Designing a nanobody against a bacterial DUF4242 domain-containing protein

The surface this nanobody covers is one face of a helix, the end of another, and the loops beside them, where charged side chains lie close to hydrophobic ones.

The target, a bacterial DUF4242 domain-containing protein: MPRYVVERDLPDAGKLSSSDLQGISQKSCDVLEQLGPKVQWVESYVTDDKVYCVYISPDETLIRKHAELGEFPVTSIKEVKTIIDPTTAE

The starting nanobody: EVQLVESGGGLVQAGESLRLSCAASGSTSDIIEMGWYRQPPGKQREGVAAIYSSGLKMYAESVKGRFAISKANAKNTVYLQMNSLRPEDTAVYYCKVLIGKKSYWGQGTQVTVSS

Backbone model:
Amino acid sequence: MPRYVVERDLPDAGKLSSSDLQGISQKSCDVLEQLGPKVQWVESYVTDDKVYCVYISPDETLIRKHAELGEFPVTSIKEVKTIIDPTTAE
Amino acid sequence: EVQLVESGGGLVQAGESLRLSCAASGSTSDIIEMGWYRQPPGKQREGVAAIYSSGLKMYAESVKGRFAISKANAKNTVYLQMNSLRPEDTAVYYCKVLIGKKSYWGQGTQVTVSS
Repeated sequence: MPRYVVERDLPDAGKLSSSDLQGISQKSCDVLEQLGPKVQWVESYVTDDKVYCVYISPDETLIRKHAELGEFPVTSIKEVKTIIDPTTAE
Repeated sequence: EVQLVESGGGLVQAGESLRLSCAASGSTSDIIEMGWYRQPPGKQREGVAAIYSSGLKMYAESVKGRFAISKANAKNTVYLQMNSLRPEDTAVYYCKVLIGKKSYWGQGTQVTVSS
């Protein structure tokens, strides 16, 4: 099943409190329950002004619907074609 | 033990404005998020706007620039100012409040926008 990286512009994301992140995360989980088991949230990387979210999904449509239902901004959605790490050099 | 009272819905014509309000009462210590969701006819409930304890505001893309969320902390009340209303904004609007790990929902208020 394809993996996607979603880029989200969120000014001052790096200053969000643990309570804010808890609330945002609960909203994401609530929306995923509405969408069903085909879309899975893997993890998100919160930086100063951007959040990069990783999903497993059959297509981009469910990821856009997750964002629509949850009020999450979307700057770009990119399908992961391959994953590399240090073992790839071997 | 949390009660949400929504008000301000109704029937309006396209281009007009409405202001929704939602007051939370009861065990309201440590509100993390207050927000608005809507369920259009025949569609899933979707987020409209949310305001977090830090003051962070988030909006659905379809309402950015037209809707504004605000809160009055002393009253535990969240407001949604809805400007430039369109027929596609027609929905039942629900207030939601997150306290701790538990979400509380209002009963919903109907907003109908005619052309």

All structures and outcomes here are computed, and none has been checked by experiment. Numbering runs sequentially along each chain, without an antibody scheme. Each candidate changes the nanobody and is compared with the best design so far.

1. What happens if we change alanine 50 to histidine, serine 54 to tyrosine and glycine 100 to tyrosine together? Prediction: binding is weaker. The original residues hydrogen-bond to the target's Glu71, Asp20 and Gln22, respectively. Three larger side chains may crowd these contacts, but the complex cannot be modelled reliably, and no single change can be blamed.

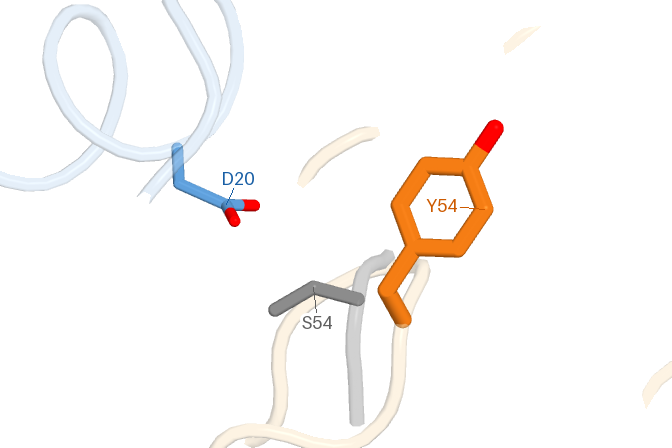
Serine 54 to tyrosine near target Asp20, overlaid on the earlier pose, with the old side chain gray, the new one orange and target residues blue. In every panel, a dashed line is a polar contact in that particular model; the text goes by what most predictions agree on, which may be fewer bonds.

2. Does leucine 98 to isoleucine, in CDR3, make a difference? Prediction: the change is deleterious. Leu98 rests against Gly23 and Gln26 on the target helix. Isoleucine is just as hydrophobic but branches closer to the backbone; with its placement uncertain, the contacts offer no explanation.

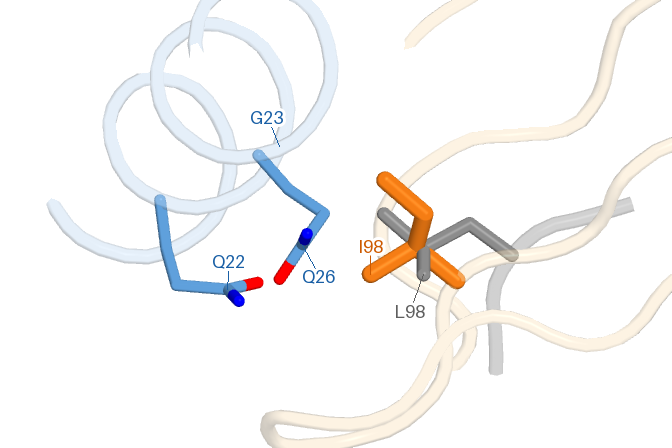
Leucine 98 to isoleucine, with target Gln22, Gly23 and Gln26.

3. How about serine 54 to tyrosine, leucine 56 to aspartate and leucine 98 to proline? Prediction: the combination is very harmful, and no dependable binding arrangement emerges. It removes the serine that bonds to target Asp20 and the leucines that touch target Leu16, Gly23 and Gln26. A charge beside Leu16 could be costly, though that is not tested alone.

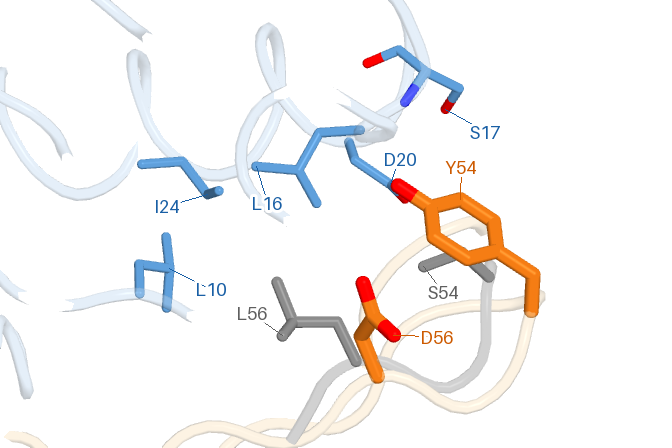
Serine 54 to tyrosine and leucine 56 to aspartate, overlaid on the earlier pose near target Leu16 and Asp20.

4. What does serine 53 to tyrosine do in CDR2? Prediction: binding is much stronger. Ser53 hydrogen-bonds to target Asp20; Tyr53 holds that partner through a backbone bond and also lies against target Ser19, so the ring probably adds useful coverage of the helix. Elsewhere, binder Ser54 gains a backbone bond to Asp20, binder Tyr37 meets target Lys27, and binder Arg45 bonds to target Gln34, while binder Ala50 loses its bond to target Glu71. We carry Tyr53 forward.

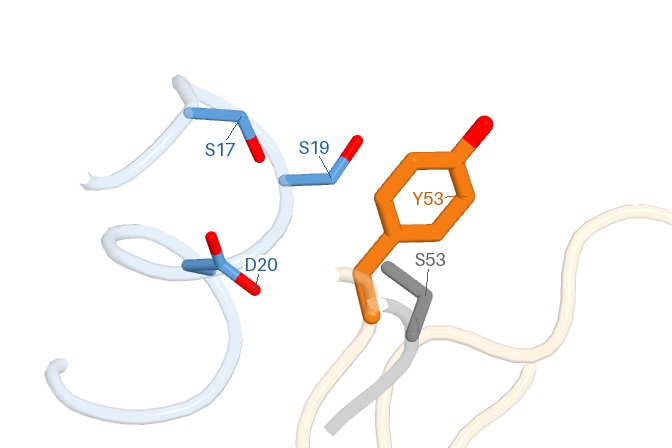
Serine 53 to tyrosine, with target Ser19 and Asp20.

5. And alanine 50 to histidine on its own? Prediction: it is harmful. Ala50 now only grazes target Lys27 and Glu71, whereas histidine hydrogen-bonds to both. However, Lys27 loses its salt bridge with binder Glu33, its hydrogen bond with binder Tyr52 and its contact with binder Tyr37. The newcomer seems to displace more than it supplies.

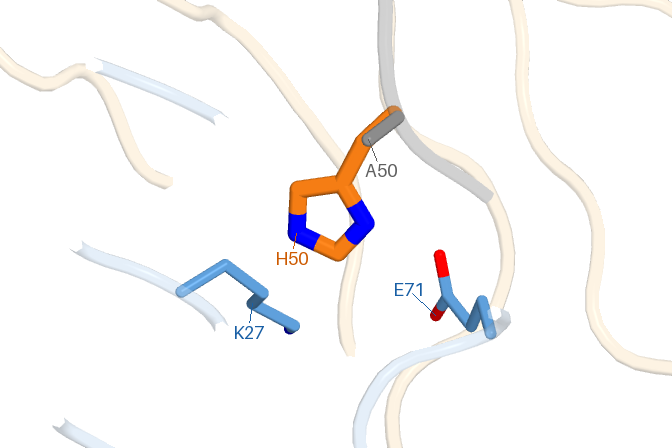
Alanine 50 to histidine, with target Lys27 and Glu71.

6. Where does methionine 58 to threonine take us? Prediction: to weaker binding. Met58, in CDR2, reaches the target's hydrophobic Leu10 and Ile24. The shorter threonine gives up both for a hydrogen bond to target Glu71, apparently a poor exchange for that nonpolar packing.

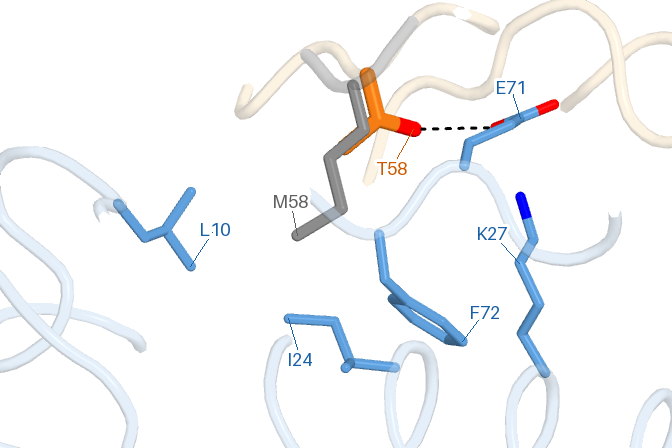
Methionine 58 to threonine, with target Leu10, Ile24 and Glu71.

7. What follows from tyrosine 53 to lysine? Prediction: the change is strongly deleterious. Although a positive charge might seem suited to target Asp20, Lys53 scarcely reaches it. The packing against target Ser19 and the backbone bond to Asp20 both disappear, suggesting that close fit matters more here than opposite charge.

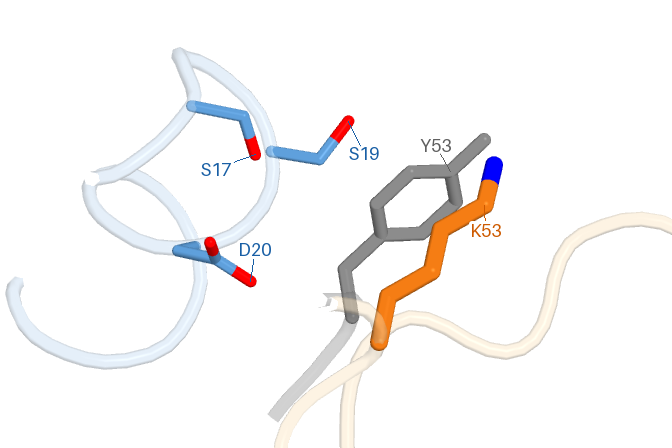
Tyrosine 53 to lysine, with target Ser19 and Asp20.

8. Next door, what about tyrosine 52 to aspartate? Prediction: binding is far weaker, and the model cannot settle how the proteins meet. Tyr52 covers target Gly23 and Ile24 and hydrogen-bonds to target Lys27. Glycine has no side chain, leaving room on the helix for a ring, which a short carboxylate probably cannot fill.

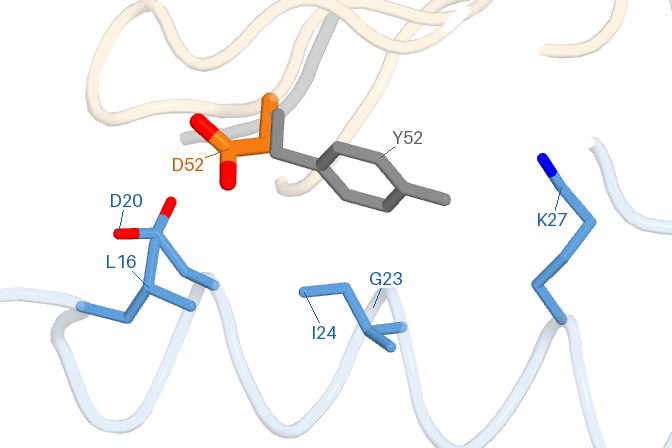
Tyrosine 52 to aspartate, overlaid on the earlier pose near target Gly23, Ile24 and Lys27.

9. How does lysine 96 to proline fare, at the base of CDR3? Prediction: it is very harmful. Lys96 only brushes target Lys27 and Asp30, so lost contacts explain little. The candidate has no trustworthy placement; proline, which restricts the backbone and lacks an amide hydrogen, may distort the nanobody itself.

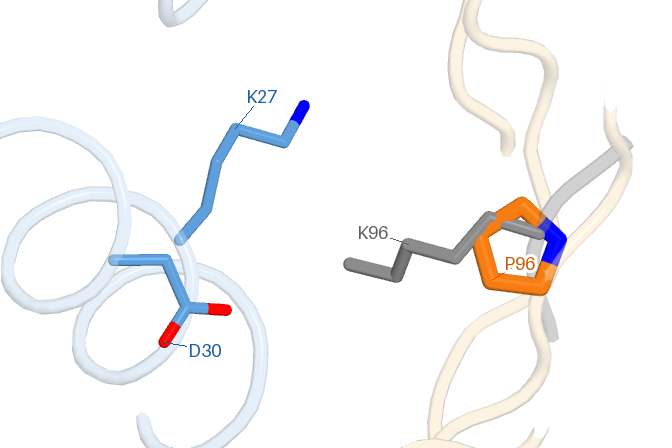
Lysine 96 to proline, with target Lys27 and Asp30.

10. What comes of leucine 56 to tyrosine in CDR2? Prediction: the change is beneficial. Tyr56 keeps leucine's contact with target Leu16, extends to target Leu10 and hydrogen-bonds to the backbone of target Pro11. A ring with a polar tip seems well matched to this hydrophobic loop and its accessible backbone. Binder Tyr52 and Met58 also gain packing against target Asp20 and Phe72, respectively. Tyr56 joins Tyr53 in the best design so far.

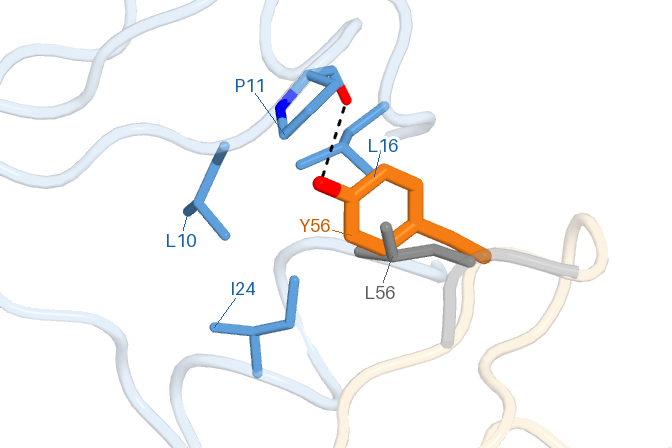
Leucine 56 to tyrosine, with target Leu10, Pro11 and Leu16.

11. Suppose we combine tyrosine 52 to asparagine, tyrosine 59 to leucine and glycine 100 to asparagine? Prediction: binding is much weaker, with no reliable model of the complex. Tyr59 hardly contacts target Glu71, and Gly100 makes a backbone bond to target Gln22. Losing the broad helix contact of Tyr52 is a plausible cause, but the three effects cannot be separated.

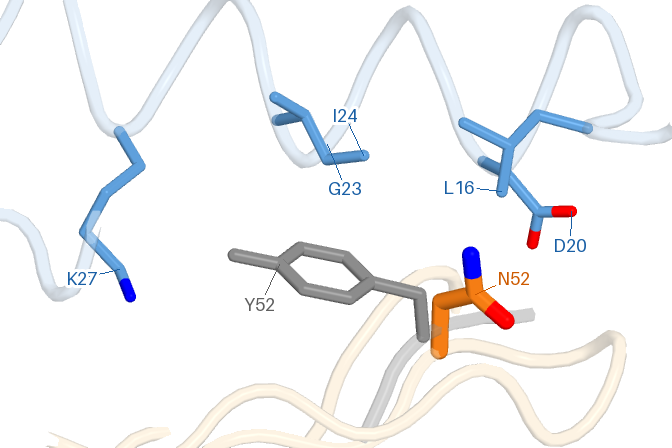
Tyrosine 52 to asparagine, overlaid on the earlier pose near target Asp20, Gly23, Ile24 and Lys27.

12. What of serine 54 to alanine, tyrosine 56 to serine and lysine 96 to isoleucine? Prediction: together they are strongly deleterious. Alanine has no hydroxyl for target Asp20, serine is probably too short to span target Leu10 and Leu16, and Lys96 has little direct contact to lose. The binder's position becomes uncertain, so each change's share is unknown.

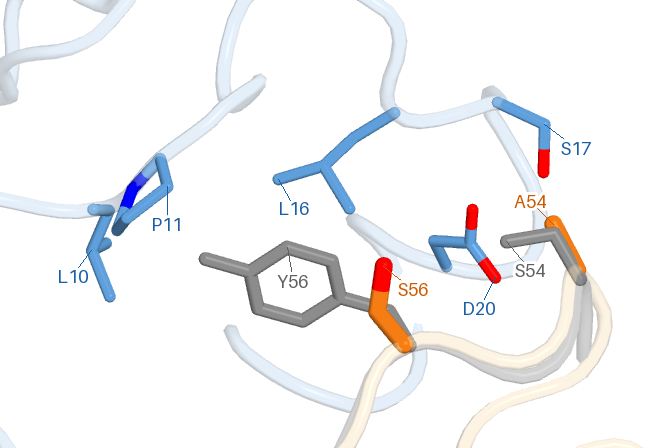
Tyrosine 56 to serine and serine 54 to alanine, overlaid on the earlier pose near target Leu10, Leu16 and Asp20.

13. What is the effect of tyrosine 53 to leucine? Prediction: binding weakens. Leu53 preserves the backbone bond to target Asp20 but no longer presses against target Ser19. As with lysine, leaving Ser19 uncovered goes with a loss, so hydrophobicity alone appears insufficient.

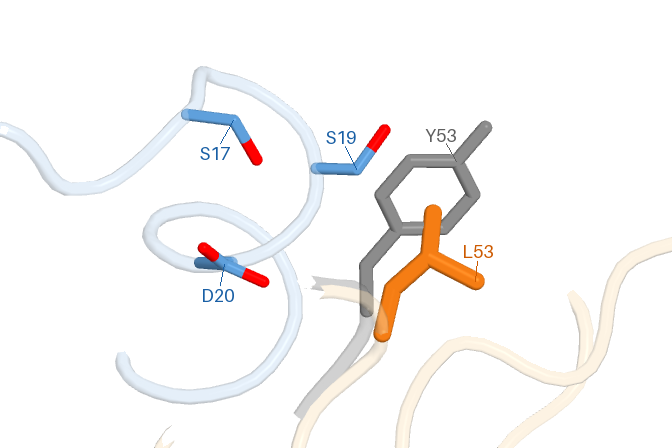
Tyrosine 53 to leucine, with target Ser19 and Asp20.

14. And if we change tyrosine 56 to tryptophan? Prediction: this is very harmful. Trp56 retains the contacts with target Leu10, Pro11 and Leu16 and even adds target Ile24. Binder Leu98 gains contact with target Gly23, while binder Tyr37 leaves target Lys27. These contacts do not explain so large a drop, though the bulkier ring may strain the fit.

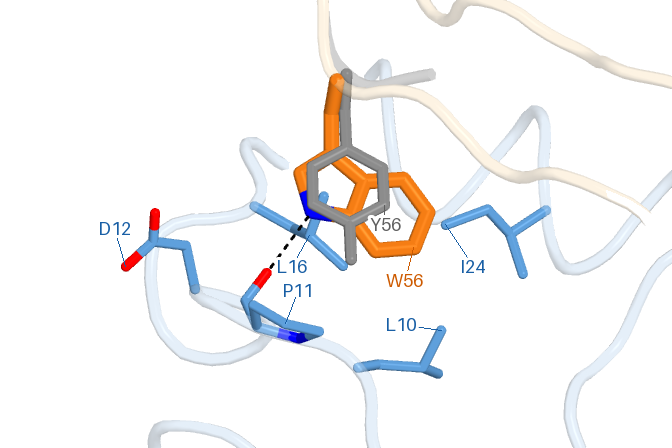
Tyrosine 56 to tryptophan, with target Leu10, Pro11, Leu16 and Ile24.

15. How does tyrosine 52 to glutamate turn out? Prediction: binding is far weaker, and the arrangement of the complex is again unresolved. Glutamate could in principle pair with target Lys27, but it lacks the flat face that tyrosine lays over target Gly23 and Ile24, and target Asp20 may repel it.

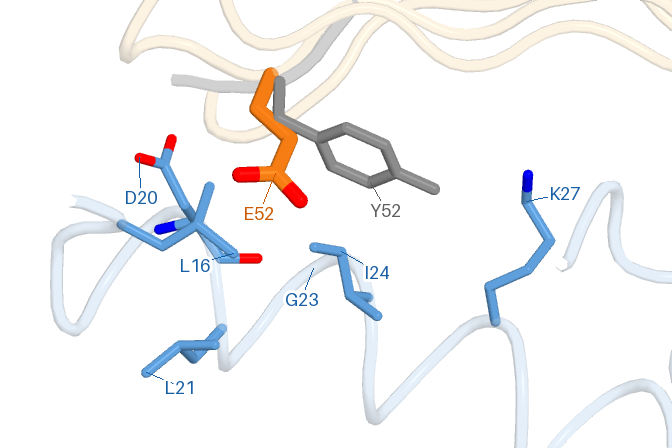
Tyrosine 52 to glutamate, overlaid on the earlier pose near target Asp20, Gly23, Ile24 and Lys27.

16. What do tyrosine 53 to proline, leucine 98 to threonine and serine 103 to threonine do together? Prediction: the combination is helpful. Pro53 gives up the backbone bond to target Asp20 but packs against both it and target Ser19. Thr98 keeps leucine's contact with target Gln26, and Thr103 hydrogen-bonds to target Asp30, where serine has no lasting contact. Binder Ile32 and Glu33 gain packing against target Gly23 and Lys27, respectively, although Glu33 also nears the like-charged target Glu71. Binder Tyr37 loses Lys27 here too, so that contact seems dispensable. All three changes are kept, and none can take the credit alone.

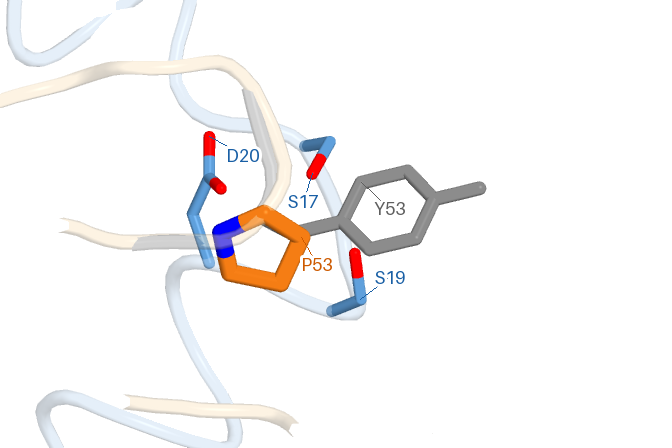
Tyrosine 53 to proline, with target Ser19 and Asp20.

Candidate 16 is the best design overall, differing from the start by Pro53, Tyr56, Thr98 and Thr103. Its interface is modelled with confidence, and its predicted binding is much stronger than the starting nanobody's.

The final nanobody: EVQLVESGGGLVQAGESLRLSCAASGSTSDIIEMGWYRQPPGKQREGVAAIYPSGYKMYAESVKGRFAISKANAKNTVYLQMNSLRPEDTAVYYCKVTIGKKTYWGQGTQVTVSS

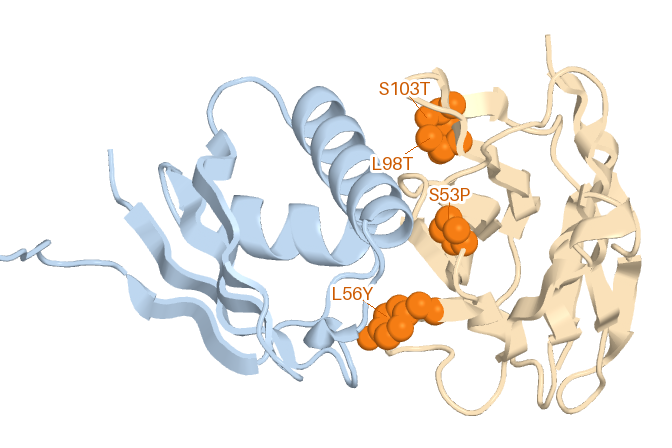
The whole final complex, with the target pale blue, the binder pale orange and the side chains that differ from the start as orange spheres.

So what does this target want? The predictions favor a CDR2 that fits closely along the helix: tyrosine at 52 over target Gly23 and Ile24, a ring at 53 against target Ser19, and serine at 54 bonding to target Asp20. At 53, tyrosine has support on its own and proline only in combination. For the hydrophobic loops, they favor tyrosine at 56 beside target Pro11 and Leu16, and a long nonpolar methionine at 58 against target Leu10 and Phe72.

They also favor a small residue at 50, leaving target Lys27 to binder Glu33 and Tyr52. In the final model, framework Val48 and Ala49 hold target Glu71 through backbone bonds, while Thr98 and Thr103 meet target Gln26 and Asp30. The predictions argue against histidine at 50, acids at 52, lysine or leucine at 53, tryptophan at 56, threonine at 58, proline at 96 and isoleucine at 98. An added contact is not by itself a predicted gain, so always check what it displaces.